Editing a nanobody against a bacterial protein annotated as signal recognition particle 4.5S RNA

Target protein, from Pseudomonadota (possibly a single domain): MQYVDGFLAAVPTDKKQEYIEHASMAAEVFRDYGAIRLVENWGDDVPDGEVTSMPMAVQCKPGETVVMSWIIWPSKEARDAGIEAR

Starting nanobody: QVQLVESGGGLVQPGGSLRLSCAASGFRSSGQTAGWFRQDPGKEREFVAALENLSETTAYADSVKGRFTISRDNAKNTLYLQMNNPKPEDTAVYYCARGLLPHLTKSPGLWVYWGQGTQVTVSS

Folding the sequences together gives this model.
């Protein structure tokens, strides 16, 4: 029944603290929209892959770190309603 | 409180140029993404362009690629859309938006802050 919006991005490694501050604000906003929580994962020991991988998917460059994030909603209906009520 | 105010809209001839501006206030940080959407009467908002703030990665809708350029001036906390060679189908209300996630998405629902819009009319 829970519904998830998932995201991948490449973020400059030396801007990790700025990213964390932005993510903290994002979590508060999405919670106000009815989300259960926002989960952020800063990449560490991420496989390079041969055919495909998370780094390939976001065209990760030297000096960037892969970030995988998701928003957890109670349901798809709650997510759609929260987004549209804005 | 966060406010986004668009300016620079108006009437433009096909093949001319126009630059839209979006002044932001009330932000404690630059956010994760900044972008432009547009809306025709009776339709949903359409993605135009986006800029990811930390990586400076840009994305454009296919219909504007090569003609429009998104940029920003950090000192003025202002986002721009340079519209070169506009066409009648670019006529729309243009909205500035800011997102809190590092993903450059075409879906307007995940963009958190919106301006009130500026009309661009490309004469036929």
């Amino acid at each position: 029944m829970q519904y998830v919006d998932g995201f991948l991005a490449a973020v400059p490694t030396d801007k990790k603290q700025e990213y964390i501050e932005h993510a903290s604000m994002a979590a508060e906003v999405f919670r106000d929209y009815g989300a259960i929580r926002l989960v952020e994962n800063w990449g560490d020991d991420v496989p390079d892959g041969e055919v495909t991988s998370m780094p390939m998917a976001v065209q990760c460059k030297p000096g960037e770190t892969v970030v995988m994030s998701w928003i957890i909603w109670p349901s798809k209906e709650a997510r759609d309603a929260g987004i549209e009520a804005r | 409180q966060v406010q986004l105010v668009e300016s620079g809209g108006g009437l433009v001839q096909p093949g001319g140029s126009l630059r839209l501006s979006c002044a932001a206030s009330g932000f404690r940080s630059s956010g994760q993404t900044a972008g432009w959407f547009r809306q025709d009467p009776g339709k949903e908002r359409e993605f135009v362009a986006a800029l990811e703030n930390l990586s400076e990665t840009t994305a454009y809708a296919d219909s504007v690629k090569g003609r429009f350029t998104i940029s920003r001036d950090n000192a003025k906390n202002t986002l721009y859309l340079q519209m070169n060679n506009p066409k009648p189908e670019d006529t729309a209300v243009y909205y500035c938006a800011r997102g809190l996630l590092p993903h450059l998405t075409k879906s307007p629902g995940l963009w958190v802050y919106w301006g009130q819009g500026t009309q661009v009319t490309v004469s036929s």

The site combines a helical face, including target Tyr19, His22, Met25 and Phe30, with strands bearing target Phe7 and Glu64. The binder's CDR1 starts beside target His22, its CDR2 near target Lys15 and Tyr19, and its CDR3 over target Phe7 and Phe30. Numbering is sequential along each chain, with no antibody scheme.

All structures and binding effects here come from prediction, not from experiments. Each design edits the parent sequence, meaning the best nanobody so far, and is compared with it.

1. The edits p.Arg28Ser and p.Ser30Tyr replace residues that only graze target Met25 and His22, respectively. Predicted binding is about the same, so the parent sequence stays. Binder Tyr30 rests on target Met25, but binder Ser28 has no stable contact and Ser29 loses its hydrogen bond to target His22. The gain and loss may cancel.

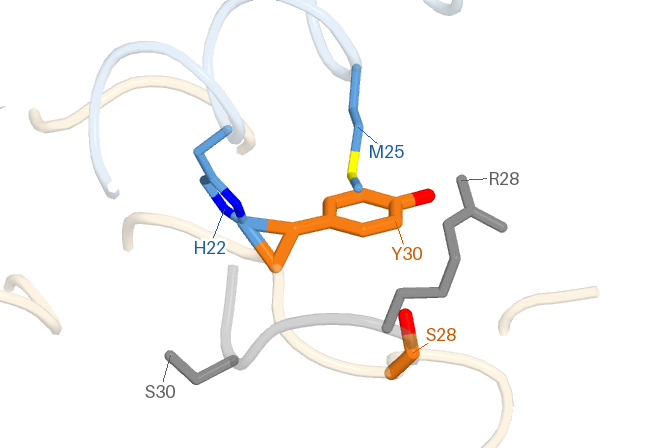
Edits p.Arg28Ser and p.Ser30Tyr near target His22 and Met25, with old side chains gray, new ones orange and target residues blue. In every panel, a dashed line is a polar contact in that particular model; the text counts only contacts that most of the models share.

2. Next come p.Leu100Val and p.Val112Leu. Binder Leu100 lies against target Ala26 and Val29, while binder Val112 touches target Phe30 and makes a backbone hydrogen bond to target Arg86. The design is a poorer predicted binder and is dropped. Its placement is too uncertain for contacts to explain why.

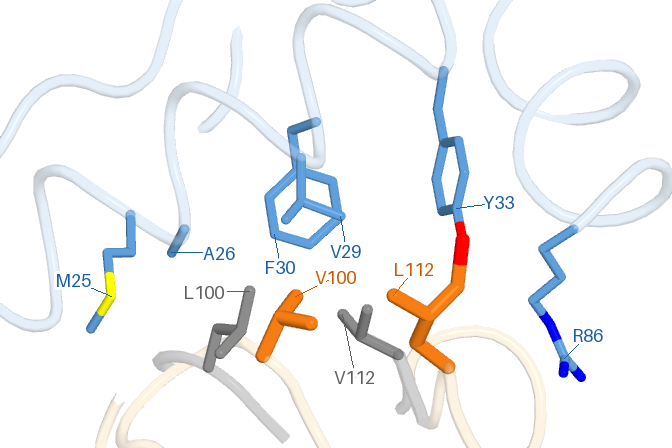
Edits p.Leu100Val and p.Val112Leu with target Ala26, Val29, Phe30 and Arg86.

3. With p.Ser55Ala, a serine resting on target Pro12 loses its hydroxyl. Expected binding hardly changes, and the edit is not kept. Alanine makes the same contact, which suggests the hydroxyl adds little.

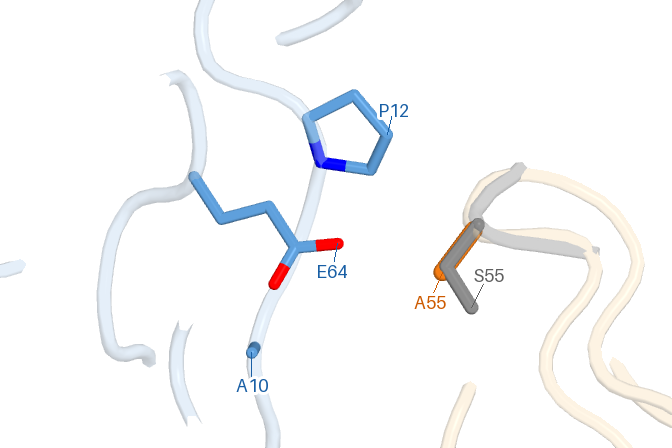
Edit p.Ser55Ala beside target Ala10, Pro12 and Glu64.

4. This design pairs p.Leu100Val with p.Leu101Ile. The first leucine meets target Ala26 and Val29, the second target Phe7, Phe30 and Leu38. It is a comparable predicted binder, and the parent sequence stands. Binder Val100 adds target Met25 and Phe30, while binder Ile101 gives up target Leu38. This greasy patch seems to accept several aliphatic shapes, which casts suspicion on p.Val112Leu in design 2.

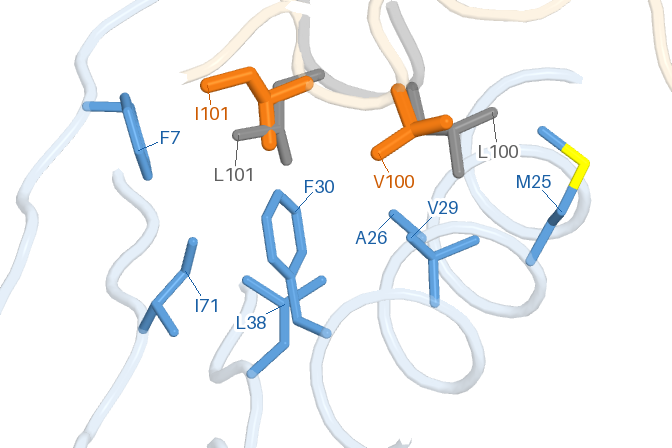
Edits p.Leu100Val and p.Leu101Ile among target Phe7, Met25, Ala26, Val29, Phe30 and Leu38.

5. In CDR2, p.Thr57Arg replaces a threonine with no lasting target contact. The result is expected to be a stronger binder and becomes the parent sequence. The arginine forms a salt bridge with target Glu64 and a hydrogen bond to the backbone of target Gln59. Its reach and charge apparently outweigh both the nearby positive charge of target Lys61 and the lost contact between binder Ser55 and target Pro12.

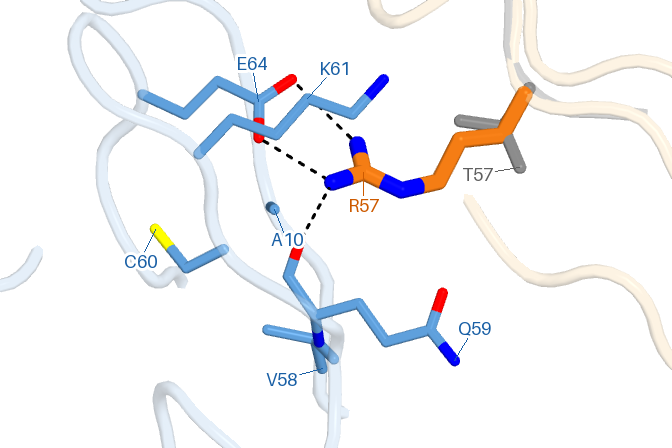
Edit p.Thr57Arg with target Gln59, Lys61 and Glu64.

6. The edit p.Gln32Trp swaps out a glutamine lying against target Tyr19 and His22. Predicted binding stays level, and the edit is set aside. Tryptophan only brushes target His22, perhaps because it is too large to settle there. New contacts from binder Ser29 and Gly31 to that histidine may compensate.

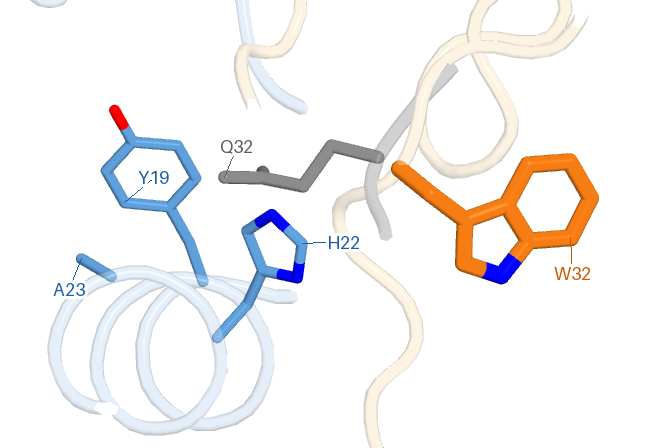
Edit p.Gln32Trp near target Tyr19, His22 and Ala23.

7. Here the edits are p.Arg28His and p.Asn53Phe. The arginine leans on target Met25, and the asparagine skims target Glu18 and His22. This is neither a better nor a poorer predicted binder, so neither edit is retained. The histidine scarcely reaches target Met25 and the phenylalanine finds no steady partner, suggesting both positions are peripheral.

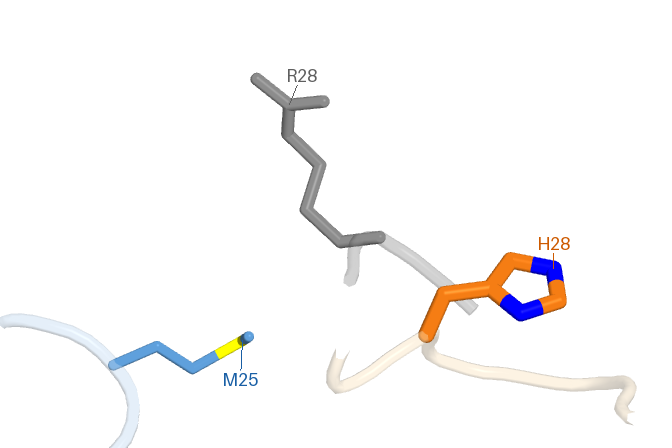
Edit p.Arg28His beside target Met25.

8. Within CDR3, p.Leu101Ile accompanies p.Leu110Trp. Binder Leu101 contacts target Phe7, Phe30, Leu38 and Ile71, while binder Leu110 touches only target Phe7. A better predicted binder results, and both edits enter the parent sequence. The isoleucine keeps target Phe7 and Phe30, and the tryptophan spreads across target Asp5, Phe7, Phe30, Ile71 and Ile83. Covering this largely hydrophobic surface with a broad ring is the likely gain, though p.Leu110Trp is never tested alone.

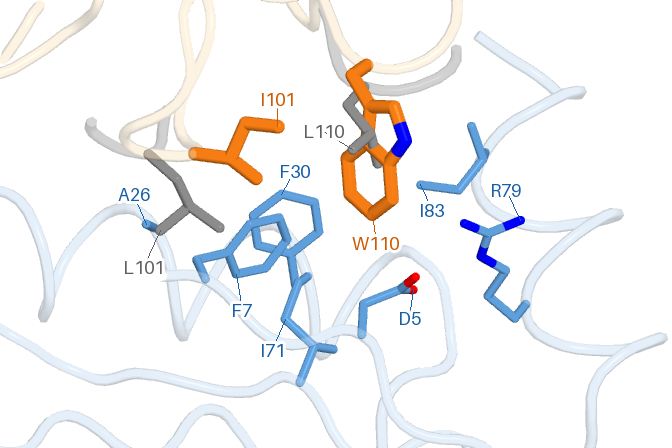
Edits p.Leu101Ile and p.Leu110Trp with target Asp5, Phe7, Phe30, Ile71 and Ile83.

9. Now p.Arg57His joins p.Gly109Asp. The arginine engages target Gln59 and Glu64, and the glycine just grazes target Ile83. The design is expected to be a weaker binder and is discarded. The histidine hydrogen-bonds to target Glu64, but the salt bridge and the bond to target Gln59 are gone. Binder Asp109 gains contact with target Ile83 and a backbone hydrogen bond to target Arg86. The lost charge pair is a plausible cause, though the aspartate may contribute.

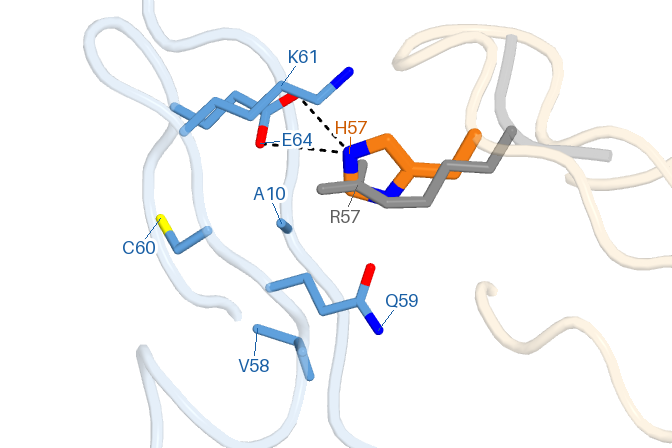
Edit p.Arg57His with target Gln59, Lys61 and Glu64.

10. The edits p.Gln32Phe and p.Val112Asp alter residues that touch target His22 and Tyr33, respectively. The pair gives a better predicted binder, which becomes the parent sequence. The phenylalanine nestles against target Tyr19, His22 and Ala23, and binder Ser29 and Gly31 gain hydrogen bonds to target His22. The aspartate only brushes target Val29 and Tyr33. A ring that fits where tryptophan did not is the likelier explanation, although the edits are not separated.

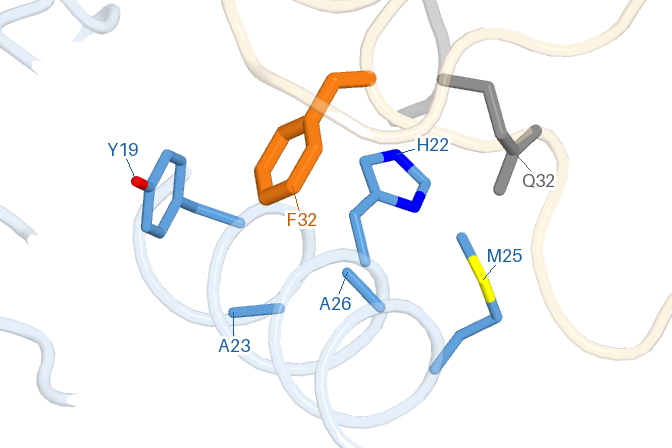
Edit p.Gln32Phe among target Tyr19, His22 and Ala23.

11. In CDR1, p.Arg28Tyr comes with p.Ser29Val. The arginine now forms a salt bridge with target Glu28, while the serine hydrogen-bonds to target His22 and touches target Met25. This is a much poorer predicted binder, and it is rejected. Neither new residue holds a contact, and binder Phe32 shifts from target Tyr19 and Ala23 toward target Met25. Since position 28 has tolerated other residues, losing the serine is the more likely problem.

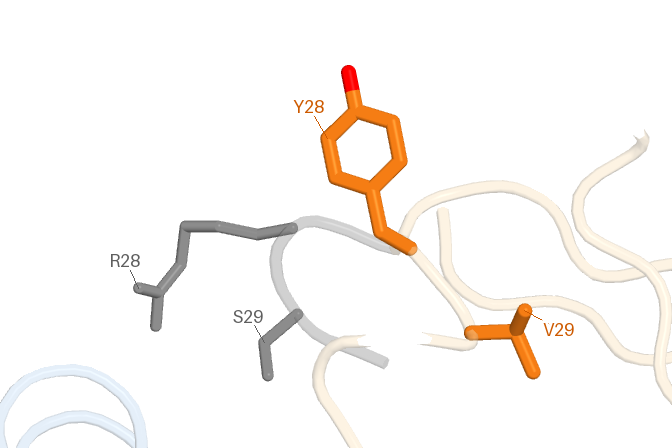
Edits p.Arg28Tyr and p.Ser29Val, with the old binder overlaid on the new pose and no target residue near enough to draw.

12. This design combines p.Gly31Asn and p.Arg57His. The glycine's backbone hydrogen-bonds to target His22, and the arginine engages target Gln59 and Glu64. It is expected to be a far weaker binder, so the parent sequence stays. The asparagine merely skims target His22 and Met25. The histidine hydrogen-bonds to target Glu64 and the backbone of target Val58 but makes no salt bridge, and binder Leu54 loses its bond to target Lys15. Weakening two loops at once may explain the size of the drop.

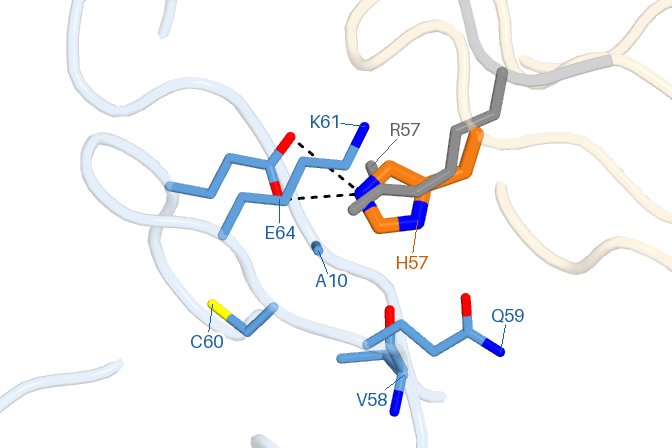
Edit p.Arg57His near target Val58, Gln59 and Glu64.

13. On its own, p.Arg28Thr removes the arginine paired with target Glu28. Predicted binding is essentially unchanged, and the edit is not adopted. Threonine makes no steady contact, so this salt bridge appears dispensable, perhaps because it is exposed to water. That also supports suspecting p.Ser29Val in design 11.

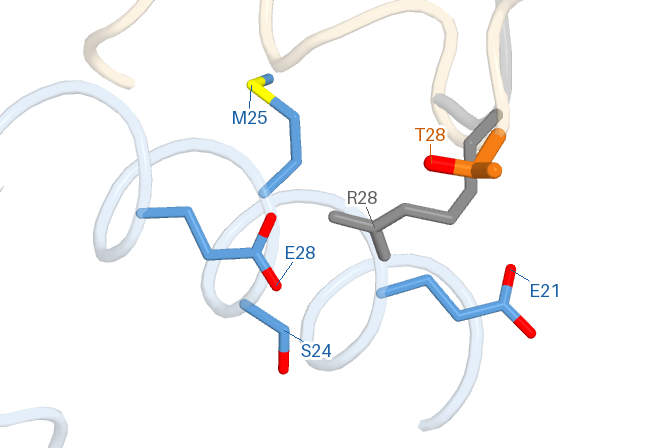
Edit p.Arg28Thr near target Met25 and Glu28.

14. Next are p.Phe32Glu and p.Leu54Ile. The phenylalanine contacts target Tyr19, His22 and Ala23. The leucine lies along target Lys15, Glu18, Tyr19 and His22, with a backbone hydrogen bond to that lysine. A far poorer predicted binder emerges, and both edits are dropped. The glutamate retains only target His22, while the isoleucine keeps everything except that histidine. Replacing a well-seated ring with a charge probably costs most, though the isoleucine may share the blame.

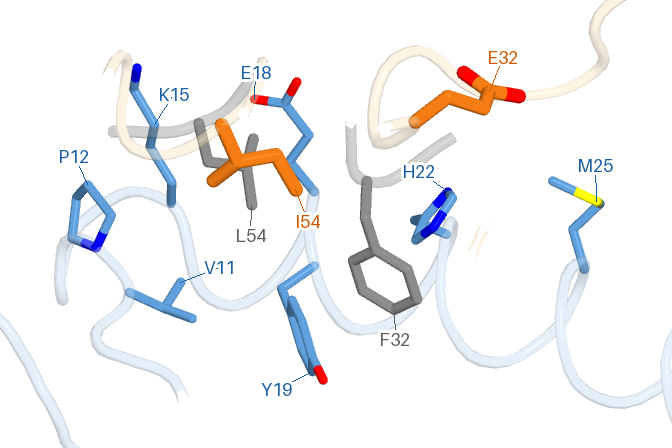
Edits p.Phe32Glu and p.Leu54Ile with target Lys15, Glu18, Tyr19 and His22.

15. With p.Gly31Tyr and p.Phe32Trp, the edits replace the glycine bonded to target His22 and the ring against target Tyr19, His22 and Ala23. The design is expected to bind about as well, leaving the parent sequence in place. Tryptophan has no stable contact, but binder Tyr31 covers target Val11, Tyr19 and His22, seemingly taking over the aromatic role. Binder Ser29 moves its hydrogen bond to the backbone of target Glu18.

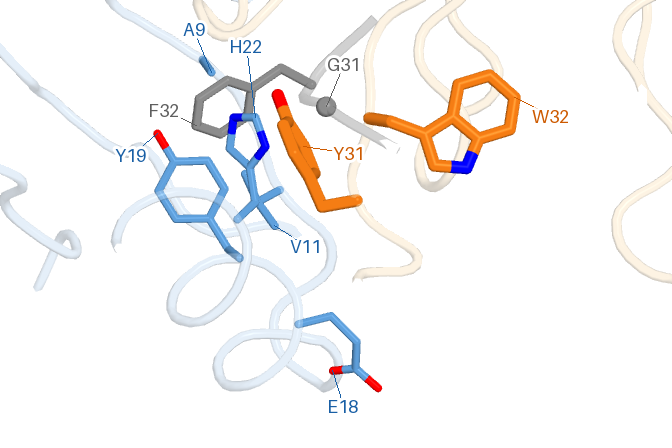
Edits p.Gly31Tyr and p.Phe32Trp near target Val11, Tyr19 and His22, with the old binder overlaid on the new pose.

16. The edits p.Ser29Ala and p.Arg98His change residues that both touch target Met25, with the serine also hydrogen-bonded to target His22. The result is expected to be a much weaker binder and is not kept. Neither replacement holds a contact, and binder Leu100 and Pro102 lose some of theirs. As in design 11, the missing hydroxyl is a suspect, but losing the arginine could also matter.

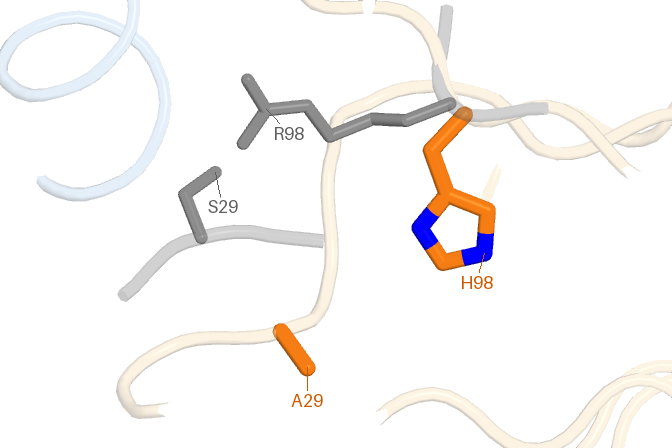
Edits p.Ser29Ala and p.Arg98His, with the old binder overlaid on the new pose and no target residue within drawing range.

Design 10 is the best overall, carrying p.Gln32Phe, p.Thr57Arg, p.Leu101Ile, p.Leu110Trp and p.Val112Asp. It is a far better predicted binder than the starting nanobody, and its interface is modelled with confidence.

Final sequence: QVQLVESGGGLVQPGGSLRLSCAASGFRSSGFTAGWFRQDPGKEREFVAALENLSERTAYADSVKGRFTISRDNAKNTLYLQMNNPKPEDTAVYYCARGLIPHLTKSPGWWDYWGQGTQVTVSS

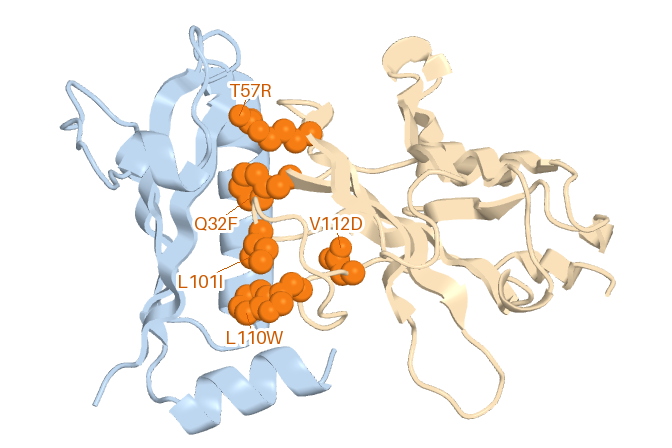
The whole final complex, with the target pale blue, the binder pale orange and side chains that differ from the start as orange spheres.

For this target, the predictions favor hydrophobic cover over target Phe7 and Phe30, supplied by aliphatic residues at binder positions 100 and 101 and tryptophan at 110. They also favor an aromatic ring against target Tyr19 and His22, preferably binder Phe32, with binder Ser29 hydrogen-bonding and Leu54 resting on the same helix. At binder position 57 they favor a long, positive side chain that reaches target Glu64, the only gain traced to a single edit.

Binder positions 28 and 55 look tolerant, and tryptophan at 32 brings no predicted benefit. The substitutions to avoid are histidine at binder position 57, alanine or valine at 29, and glutamate at 32. Each appears only alongside another edit, as do p.Gly31Asn, p.Arg98His and p.Val112Leu, which also occur only in poorer predicted binders, so these cautions remain inferences.